The target is a peroxiredoxin from Sphingobacteriaceae.

Target sequence: MSIFANQPAPDFQTMDISGNTVQLSAFKGSKVLLSFYRHVACPFTNLRFLELQKMDKSFRDMGLVVLAVYESSPDNLRRFSLGESFYARIIANPEFDLYTLYDIELNTLKILYSMYKGAYAKAKEGHKKFKEKFEPEGHINLLGGDFLIDEAGIVKYPYYNQYLGDHLPVKNILQFVNNEPLQIAPFNC

Starting minibinder: SLIERAREFLRQVLEVIKSEGITDEEDIREILEFAMEFLIIEFGDFDDEDLEELYEEFERVFDEARR

Computed backbone of the complex, before any changes:
């Protein structure tokens, strides 16, 4: 069952790639962006990482906690040096249990739909940014999700990604952190 | 291996074609072509041997889908 707005965020405890404990409930008192990505070799995931990395200082200054979950091994995540270039807590979850906890979607039809909508050109841009190739990990038909969680640990906006390269826009993250109304386009009906 | 994972995806696409009741050969070919584009994106640079095997698998899946 999908996570709905205004419910408590399901708690979990894990380790980030630096070996530090991550307990979601321990971040109460702070706003949290919790994101679930495909594997680290995915060009769409890499473009998203670069987009968020540009916000490093702004998000840090605003006190936003950023947790990024990848369906990749810790070794591959460390080889990409993700944690050294952005303050986010990088979480390896090749076990897929956190994805199951948040009901992140596996959907081959939506992958095919992404290609129909012209995802190829965007993927080429992502490949240009990361020249080293690793064999893809995890579920090939995995989409993703972005969750905005308030200071009380309540999910204020669950954003399930509907196609490759679909991620919660940075402007909506900024609206949330600034206590502004979220002006998100309606789900495609 | 990379090619084995690609075959798995094409089998998933075959199951989508069947479950959606798609029987038109032109539609089946188009869907499989999108699947091939995705595999090339997802796995990056296939070597020539793997690319040959991938197109052979495409033809096998296409034949099975249109039966």
């Amino acid at each position: 069952m999908s996570i709905f707005a205004n419910q408590p965020a399901p708690d979990f405890q894990t380790m980030d790639i630096s070996g530090n404990t991550v307990q979601l409930s321990a971040f109460k008192g702070s706003k949290v962006l919790l994101s679930f990505y495909r594997h680290v070799a995915c060009p769409f995931t890499n473009l998203r990482f670069l987009e968020l990395q540009k916000m490093d200082k702004s998000f840090r200054d605003m006190g936003l906690v950023v947790l990024a979950v990848y369906e990749s091994s810790p070794d591959n995540l460390r080889r990409f040096s993700l944690g050294e270039s952005f303050y986010a807590r990088i979480i390896a979850n090749p076990e897929f249990d956190l994805y199951t906890l948040y009901d992140i979607e596996l959907n081959t039809l939506k992958i095919l739909y992404s290609m129909y909508k012209g995802a190829y050109a965007k993927a080429k841009e992502g490949h240009k940014k990361f020249k080293e190739k690793f064999e893809p990990e995890g579920h090939i038909n995995l989409l993703g999700g972005d969750f905005l969680i308030d200071e009380a640990g309540i999910v204020k906006y669950p954003y399930y990604n509907q196609y490759l390269g679909d991620h919660l826009p940075v402007k909506n993250i900024l609206q949330f952190v600034n206590n502004e109304p979220l002006q998100i386009a309606p789900f495609n009906c | 291996s990379l090619i084995e994972r690609a075959r798995e995806f094409l089998r998933q696409v075959l199951e989508v074609i069947k479950s959606e009741g798609i029987t038109d050969e032109e539609d089946i070919r188009e869907i499989l072509e999108f699947a091939m584009e995705f595999l090339i994106i997802e796995f990056g640079d296939f070597d020539d041997e793997d690319l040959e095997e991938l197109y052979e698998e495409f033809e096998r899946v296409f034949d099975e889908a249109r039966r």

All structures and binding effects here are computed estimates that only experiments could confirm.

## Step 1: Position 38

Mutating phenylalanine 38 to threonine, in the binder's second helix, is predicted to destabilize the complex. The phenylalanine ring rests against a hydrophobic patch formed by the target's Ile111, Met115, Ile140 and Leu164. The smaller, more polar threonine reaches only Ile111, probably leaving much of that patch uncovered. Phe38 stays.

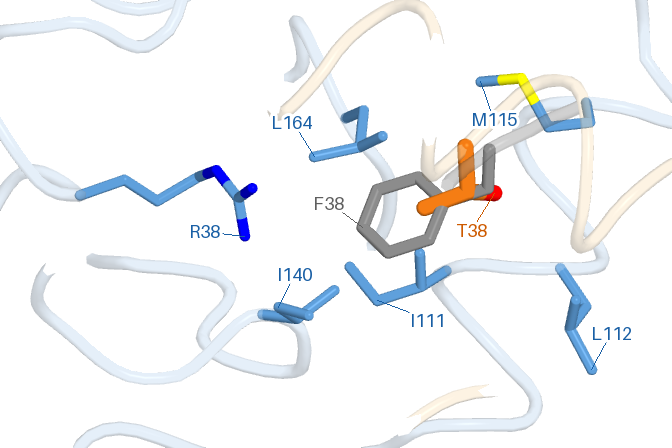
Phenylalanine 38 (gray) to threonine (orange), with target residues in blue, including Ile111, Met115, Ile140 and Leu164. Throughout, dashed lines are the polar contacts of just the one model drawn; the text goes by what most predictions agree on, which may be fewer bonds.

## Step 2: Position 34

One helical turn away, changing phenylalanine 34 to leucine is predicted to stabilize the complex. Both side chains lie against the target's Met115 and Tyr116, so the contacts alone don't explain the gain, though leucine may fit there more comfortably. This variant becomes the parent sequence, on which the next mutations are built and judged.

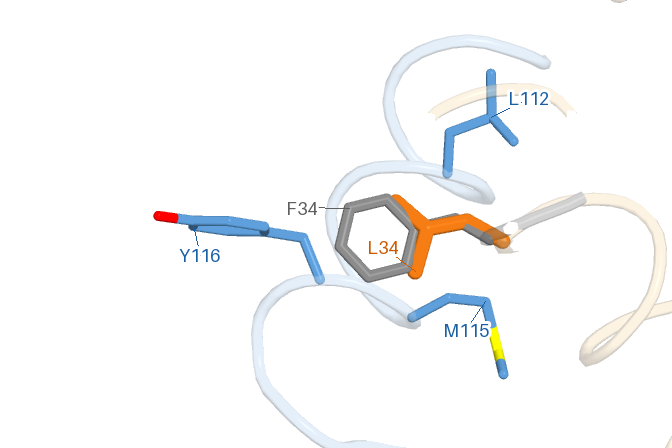
Phenylalanine 34 to leucine, beside the target's Leu112, Met115 and Tyr116.

## Step 3: Positions 2, 12 and 30

Leucine 2 to arginine, glutamine 12 to aspartate and glutamate 30 to lysine are together predicted to stabilize the complex. In the first helix, position 2 trades contact with the target's Pro136 for a salt bridge to neighboring Glu135. Asp12 gives up glutamine's hydrogen bonds to the target's Thr108 and Asn141, while position 30 has no lasting target contact before or after.

The new charge pair is a plausible contributor, but this step cannot separate the mutations. All three enter the parent sequence.

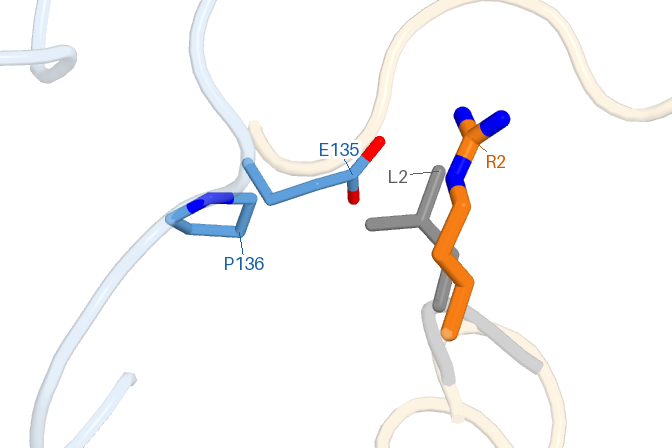
Leucine 2 to arginine, near the target's Glu135 and Pro136.

## Step 4: Position 38

Phenylalanine 38 to glycine is predicted to destabilize the complex severely. With no side chain, the position only grazes the target's Met115 and Tyr120, and the binder's Ile41 also loses its hold on Met115. An emptied hydrophobic patch is the likely cause, perhaps compounded by glycine's tendency to loosen helices.

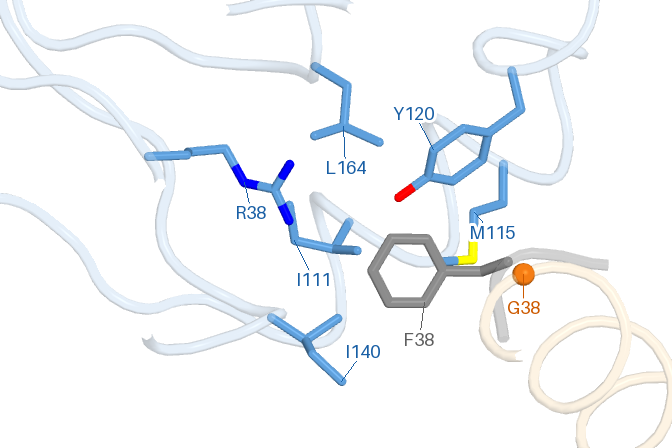
Phenylalanine 38 to glycine, with the target's Ile111, Met115, Tyr120, Ile140 and Leu164.

## Step 5: Positions 38 and 41

Pairing phenylalanine 38 to threonine with isoleucine 41 to methionine leaves predicted stability about unchanged. Thr38 merely brushes the hydrophobic patch. Met41 keeps isoleucine's contacts with the target's Met115, Tyr120 and Ala123, drops those with Pro43 and His127, and reaches Phe44 and Leu164.

Since Thr38 was unfavorable alone in the starting design, the long, flexible methionine may be covering some of the ground the ring vacated. Neither mutation is kept at this step.

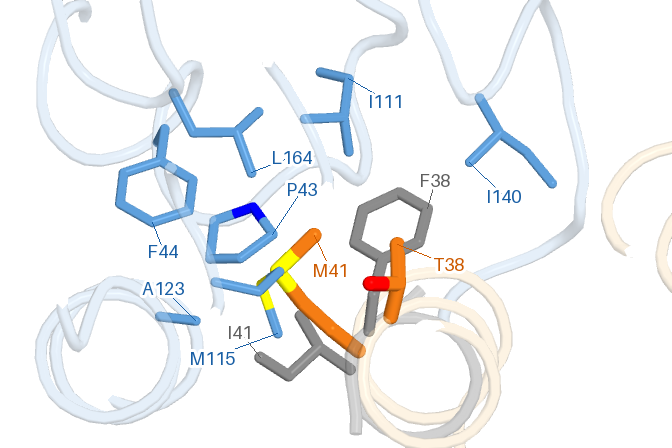
Isoleucine 41 to methionine and phenylalanine 38 to threonine, among the target's Phe44, Ile111, Met115 and Leu164.

## Step 6: Positions 31 and 35

Two mutations in the second helix, isoleucine 31 to threonine and alanine 35 to threonine, are predicted to destabilize the complex. Both positions only skim the target's Leu112 before and after, so the contacts offer little explanation. Threonine's polarity or modest helix propensity may be responsible.

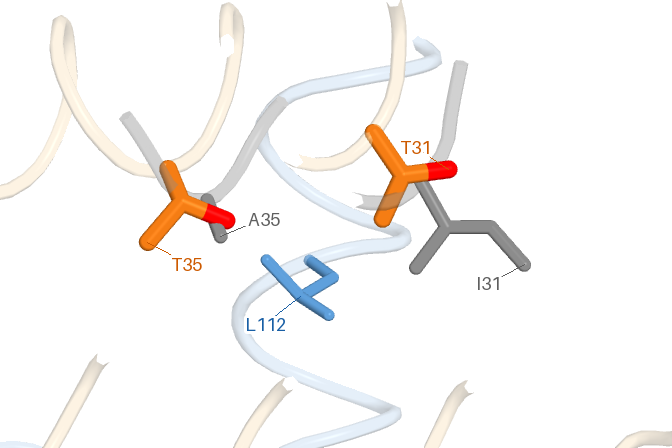
Isoleucine 31 and alanine 35 to threonine, near the target's Leu112.

## Step 7: Positions 9 and 12

Combining phenylalanine 9 to tyrosine with aspartate 12 to glutamate is predicted to destabilize the complex sharply. The contacts hardly register it: either ring lies against the target's Thr108 and Ile140, and either acid sits at the fringe of Thr108. Tyrosine's hydroxyl could be costly in largely nonpolar surroundings, but Glu12 may share the blame.

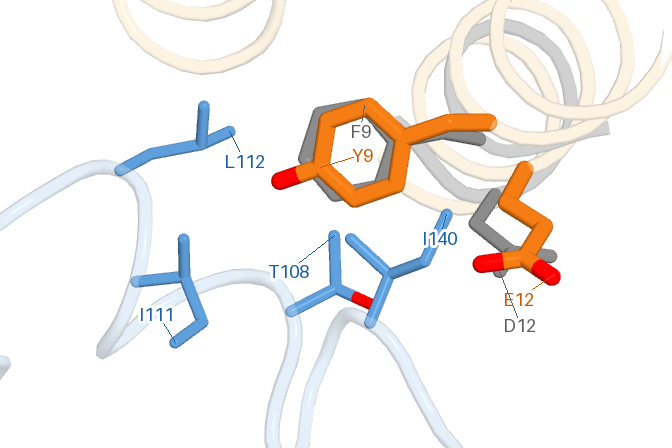
Phenylalanine 9 to tyrosine and aspartate 12 to glutamate, with the target's Thr108, Ile111, Leu112 and Ile140.

## Step 8: Positions 16 and 42

With valine 16 to leucine and glutamate 42 to histidine, the complex is predicted to be strongly destabilized. Glu42 forms a salt bridge with the target's Arg38 and a hydrogen bond with His39. Histidine hydrogen-bonds to both, but loses the charge pairing and the contact with Pro136.

Meanwhile, Leu16 keeps the target's Leu109 but slips off Thr108, and the backbone of the binder's Ile41 loses its hydrogen bond to the target's His127. Any of these losses could contribute.

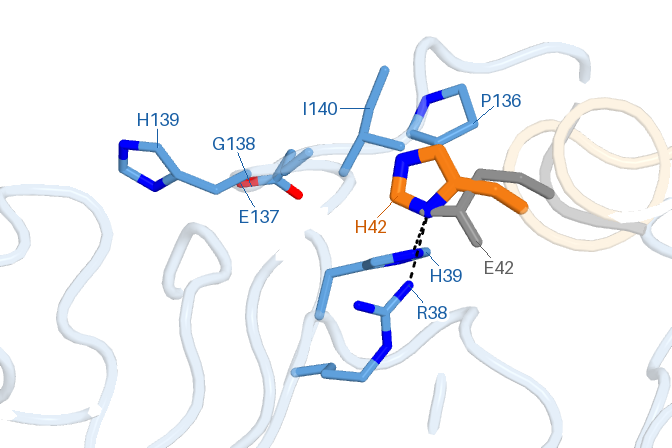
Glutamate 42 to histidine, beside the target's Arg38, His39 and Pro136 through Ile140.

## Step 9: Positions 5, 16 and 31

This step changes arginine 5 to isoleucine, valine 16 to tyrosine and isoleucine 31 to phenylalanine, and is predicted to destabilize the complex greatly. Arg5 hydrogen-bonds to the backbone of a target loop at Pro136 and Gly138. Isoleucine's side chain cannot, and leans on Ile140 instead. Tyr16 loses the target's Thr108, while position 31 still scarcely meets it at Leu112. Releasing the loop is a plausible cause, though it isn't isolated here.

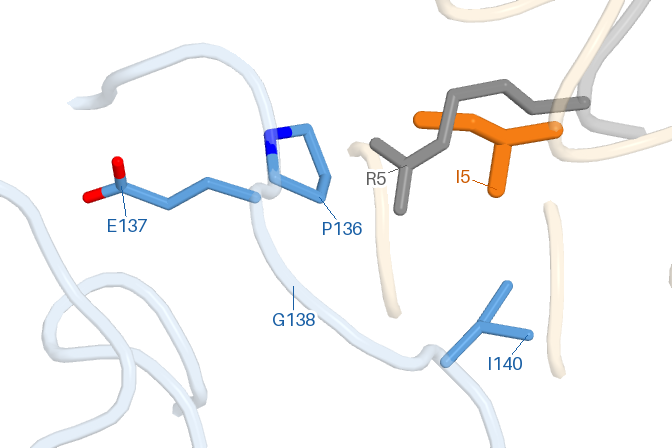
Arginine 5 to isoleucine, with the target's Pro136, Glu137, Gly138 and Ile140.

## Step 10: Position 42

On its own, glutamate 42 to alanine is predicted to destabilize the complex. A methyl group cannot replace the salt bridge to the target's Arg38 or the hydrogen bond to His39, and only a faint contact with Pro136 remains. This part of the target appears to need a polar partner.

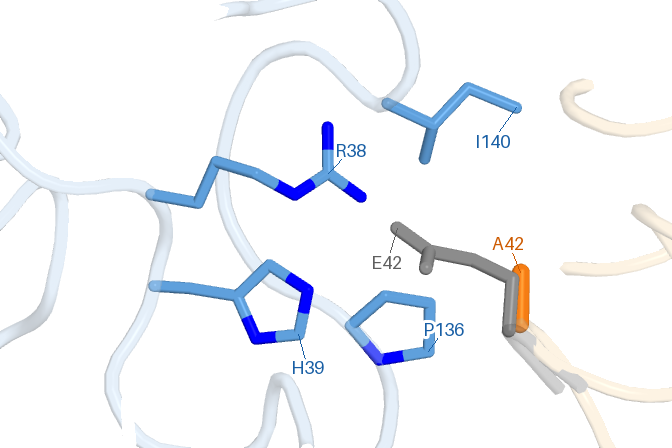
Glutamate 42 to alanine, near the target's Arg38, His39, Pro136 and Ile140.

## Step 11: Positions 35 and 42

Alanine 35 to glycine plus glutamate 42 to asparagine is predicted to be roughly neutral for the complex. Position 35 remains at the edge of the target's Leu112. Asn42 lacks glutamate's salt bridge and packing, but hydrogen-bonds to the target's Arg38 and His39.

A charge therefore seems dispensable here. Histidine had the same hydrogen-bond partners in step 8, so its shape or the accompanying Leu16 may explain that loss. The parent sequence is still the one from step 3.

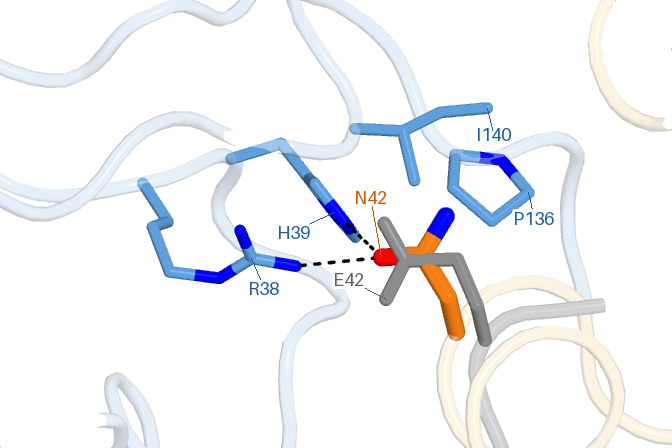
Glutamate 42 to asparagine, with the target's Arg38, His39, Pro136 and Ile140.

## Step 12: Positions 9 and 35

Introducing phenylalanine 9 to tyrosine alongside alanine 35 to isoleucine is predicted to destabilize the complex severely. In the parent sequence, Phe9 meets the target's Thr108 and Ile140, and Ala35 lies close to its Leu112. The variant cannot be placed reliably on the target, so its contacts are unknown. Crowding by the larger side chains is only a guess.

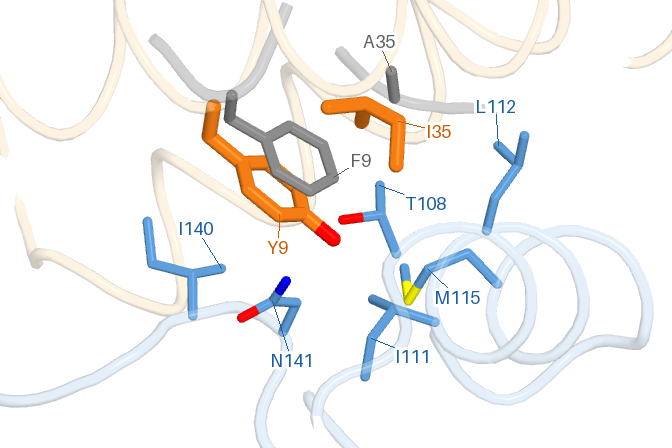
Phenylalanine 9 to tyrosine and alanine 35 to isoleucine, with the target's Thr108, Leu112, Met115 and Ile140.

## Step 13: Position 12

Changing only aspartate 12 to glutamate is predicted to destabilize the complex. The contacts don't account for this: aspartate hardly reaches the target's Thr108, whereas glutamate rests against it and hydrogen-bonds to both Thr108 and Asn141. Perhaps those bonds fail to repay the cost of pulling a flexible, charged side chain away from water.

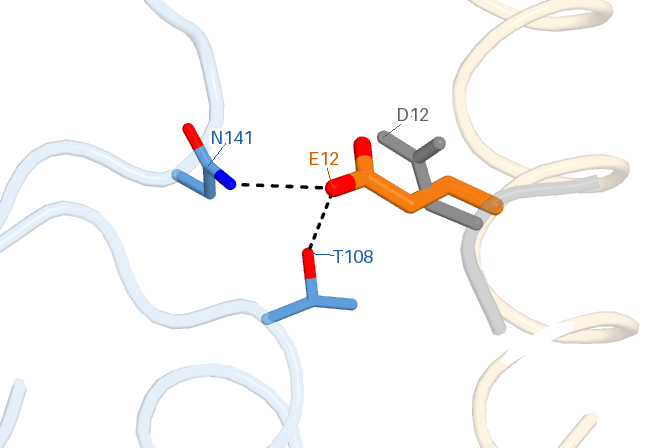
Aspartate 12 to glutamate, beside the target's Thr108 and Asn141.

## Step 14: Position 38

For phenylalanine 38 to histidine, the prediction is a strongly destabilized complex. Histidine retains the target's Ile111 and Met115 and hydrogen-bonds to the backbone of Ile140, but no longer nestles against Ile140 or Leu164. The binder's Ile41 also loses its links to the target's Met115 and His127. A polar ring seems a poor substitute on this greasy surface.

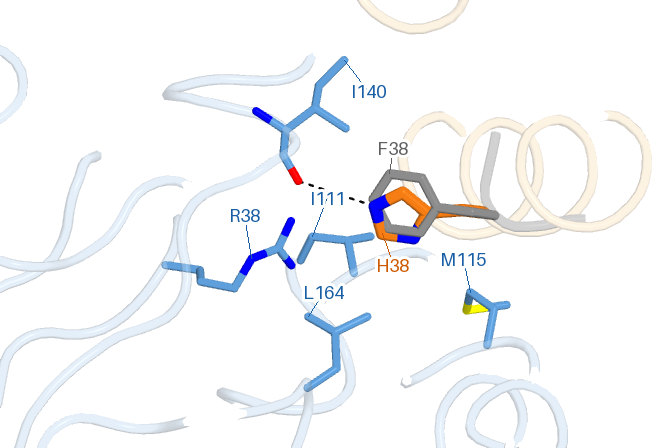
Phenylalanine 38 to histidine, among the target's Ile111, Met115, Ile140 and Leu164.

## Step 15: Position 2

Arginine 2 to glutamine is predicted to leave the complex about as stable as before. The salt bridge to the target's Glu135 gives way to a glancing contact. That suggests the bridge is worth little, as is common for charge pairs near water, and cautions against crediting it for step 3. Arg2 stays.

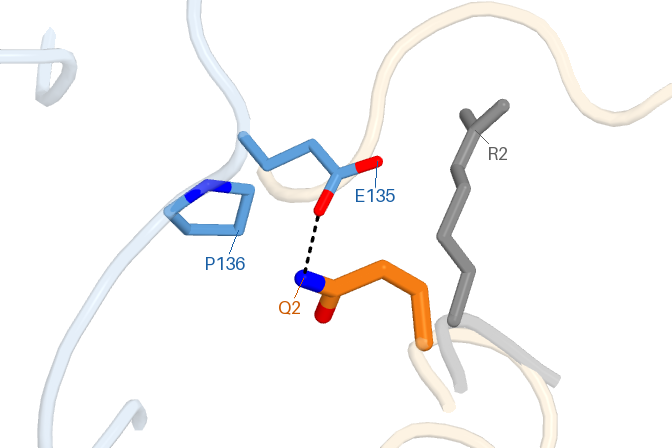
Arginine 2 to glutamine, near the target's Glu135 and Pro136.

## Step 16: Positions 41 and 58

Together, isoleucine 41 to methionine and phenylalanine 58 to tyrosine are predicted to stabilize the complex. Met41 exchanges the target's Pro43 for Phe44 and keeps Met115, Tyr120 and Ala123, although the backbone hydrogen bond to His127 goes. The binder's Phe9 and Asp12 also settle against the target's Ile111 and Thr108, respectively.

Position 58, in the third helix, has no persistent target contact with either ring. Methionine is thus the likelier contributor, consistent with step 5, but an indirect effect of Tyr58 remains possible. Both join the parent sequence.

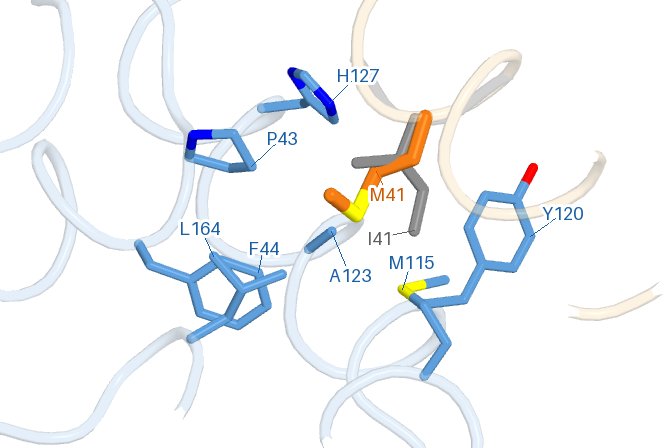
Isoleucine 41 to methionine, with the target's Pro43, Phe44, Met115, Tyr120, Ala123 and His127.

## What this target wants

The best design overall comes from step 16: SRIERAREFLRDVLEVIKSEGITDEEDIRKILELAMEFLIMEFGDFDDEDLEELYEEYERVFDEARR

It carries Arg2, Asp12, Lys30, Leu34, Met41 and Tyr58. Its interface is modelled with confidence, and its complex is predicted to be far more stable than the starting one.

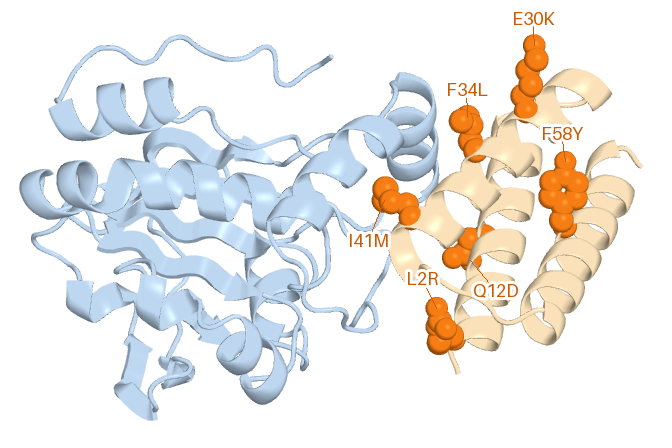
The final complex, with the target pale blue, the binder pale orange and side chains that differ from the start as orange spheres.

The predictions favor a hydrophobic face on the binder's second helix. Phe38 has the clearest support, covering the target's Ile111, Met115, Ile140 and Leu164. Flanking it, leucine suits position 34 against the target's Met115 and Tyr116, and methionine appears to suit position 41, reaching the target's Phe44. From the first helix, Phe9, Val16 and the untested Val13 extend this nonpolar surface over the target's Thr108, Leu109, Ile111 and Leu112.

At the target's loops, the predictions favor polar partners. Glutamate at position 42 engages the target's Arg38 and His39, with asparagine a possible substitute. Arg5 seems worth keeping for its hydrogen bonds to the target's backbone, while position 2 accepts arginine or glutamine.

The predictions argue against small or polar residues at position 38, although Met41 may offset threonine there, and against alanine at 42 and glutamate at 12. Tyrosine at 9, larger residues at 16 and threonines at 31 and 35 also look risky, though they appear only in combinations. New hydrogen bonds are no guarantee: Glu12 and His38 both add them, yet both are predicted to destabilize the complex.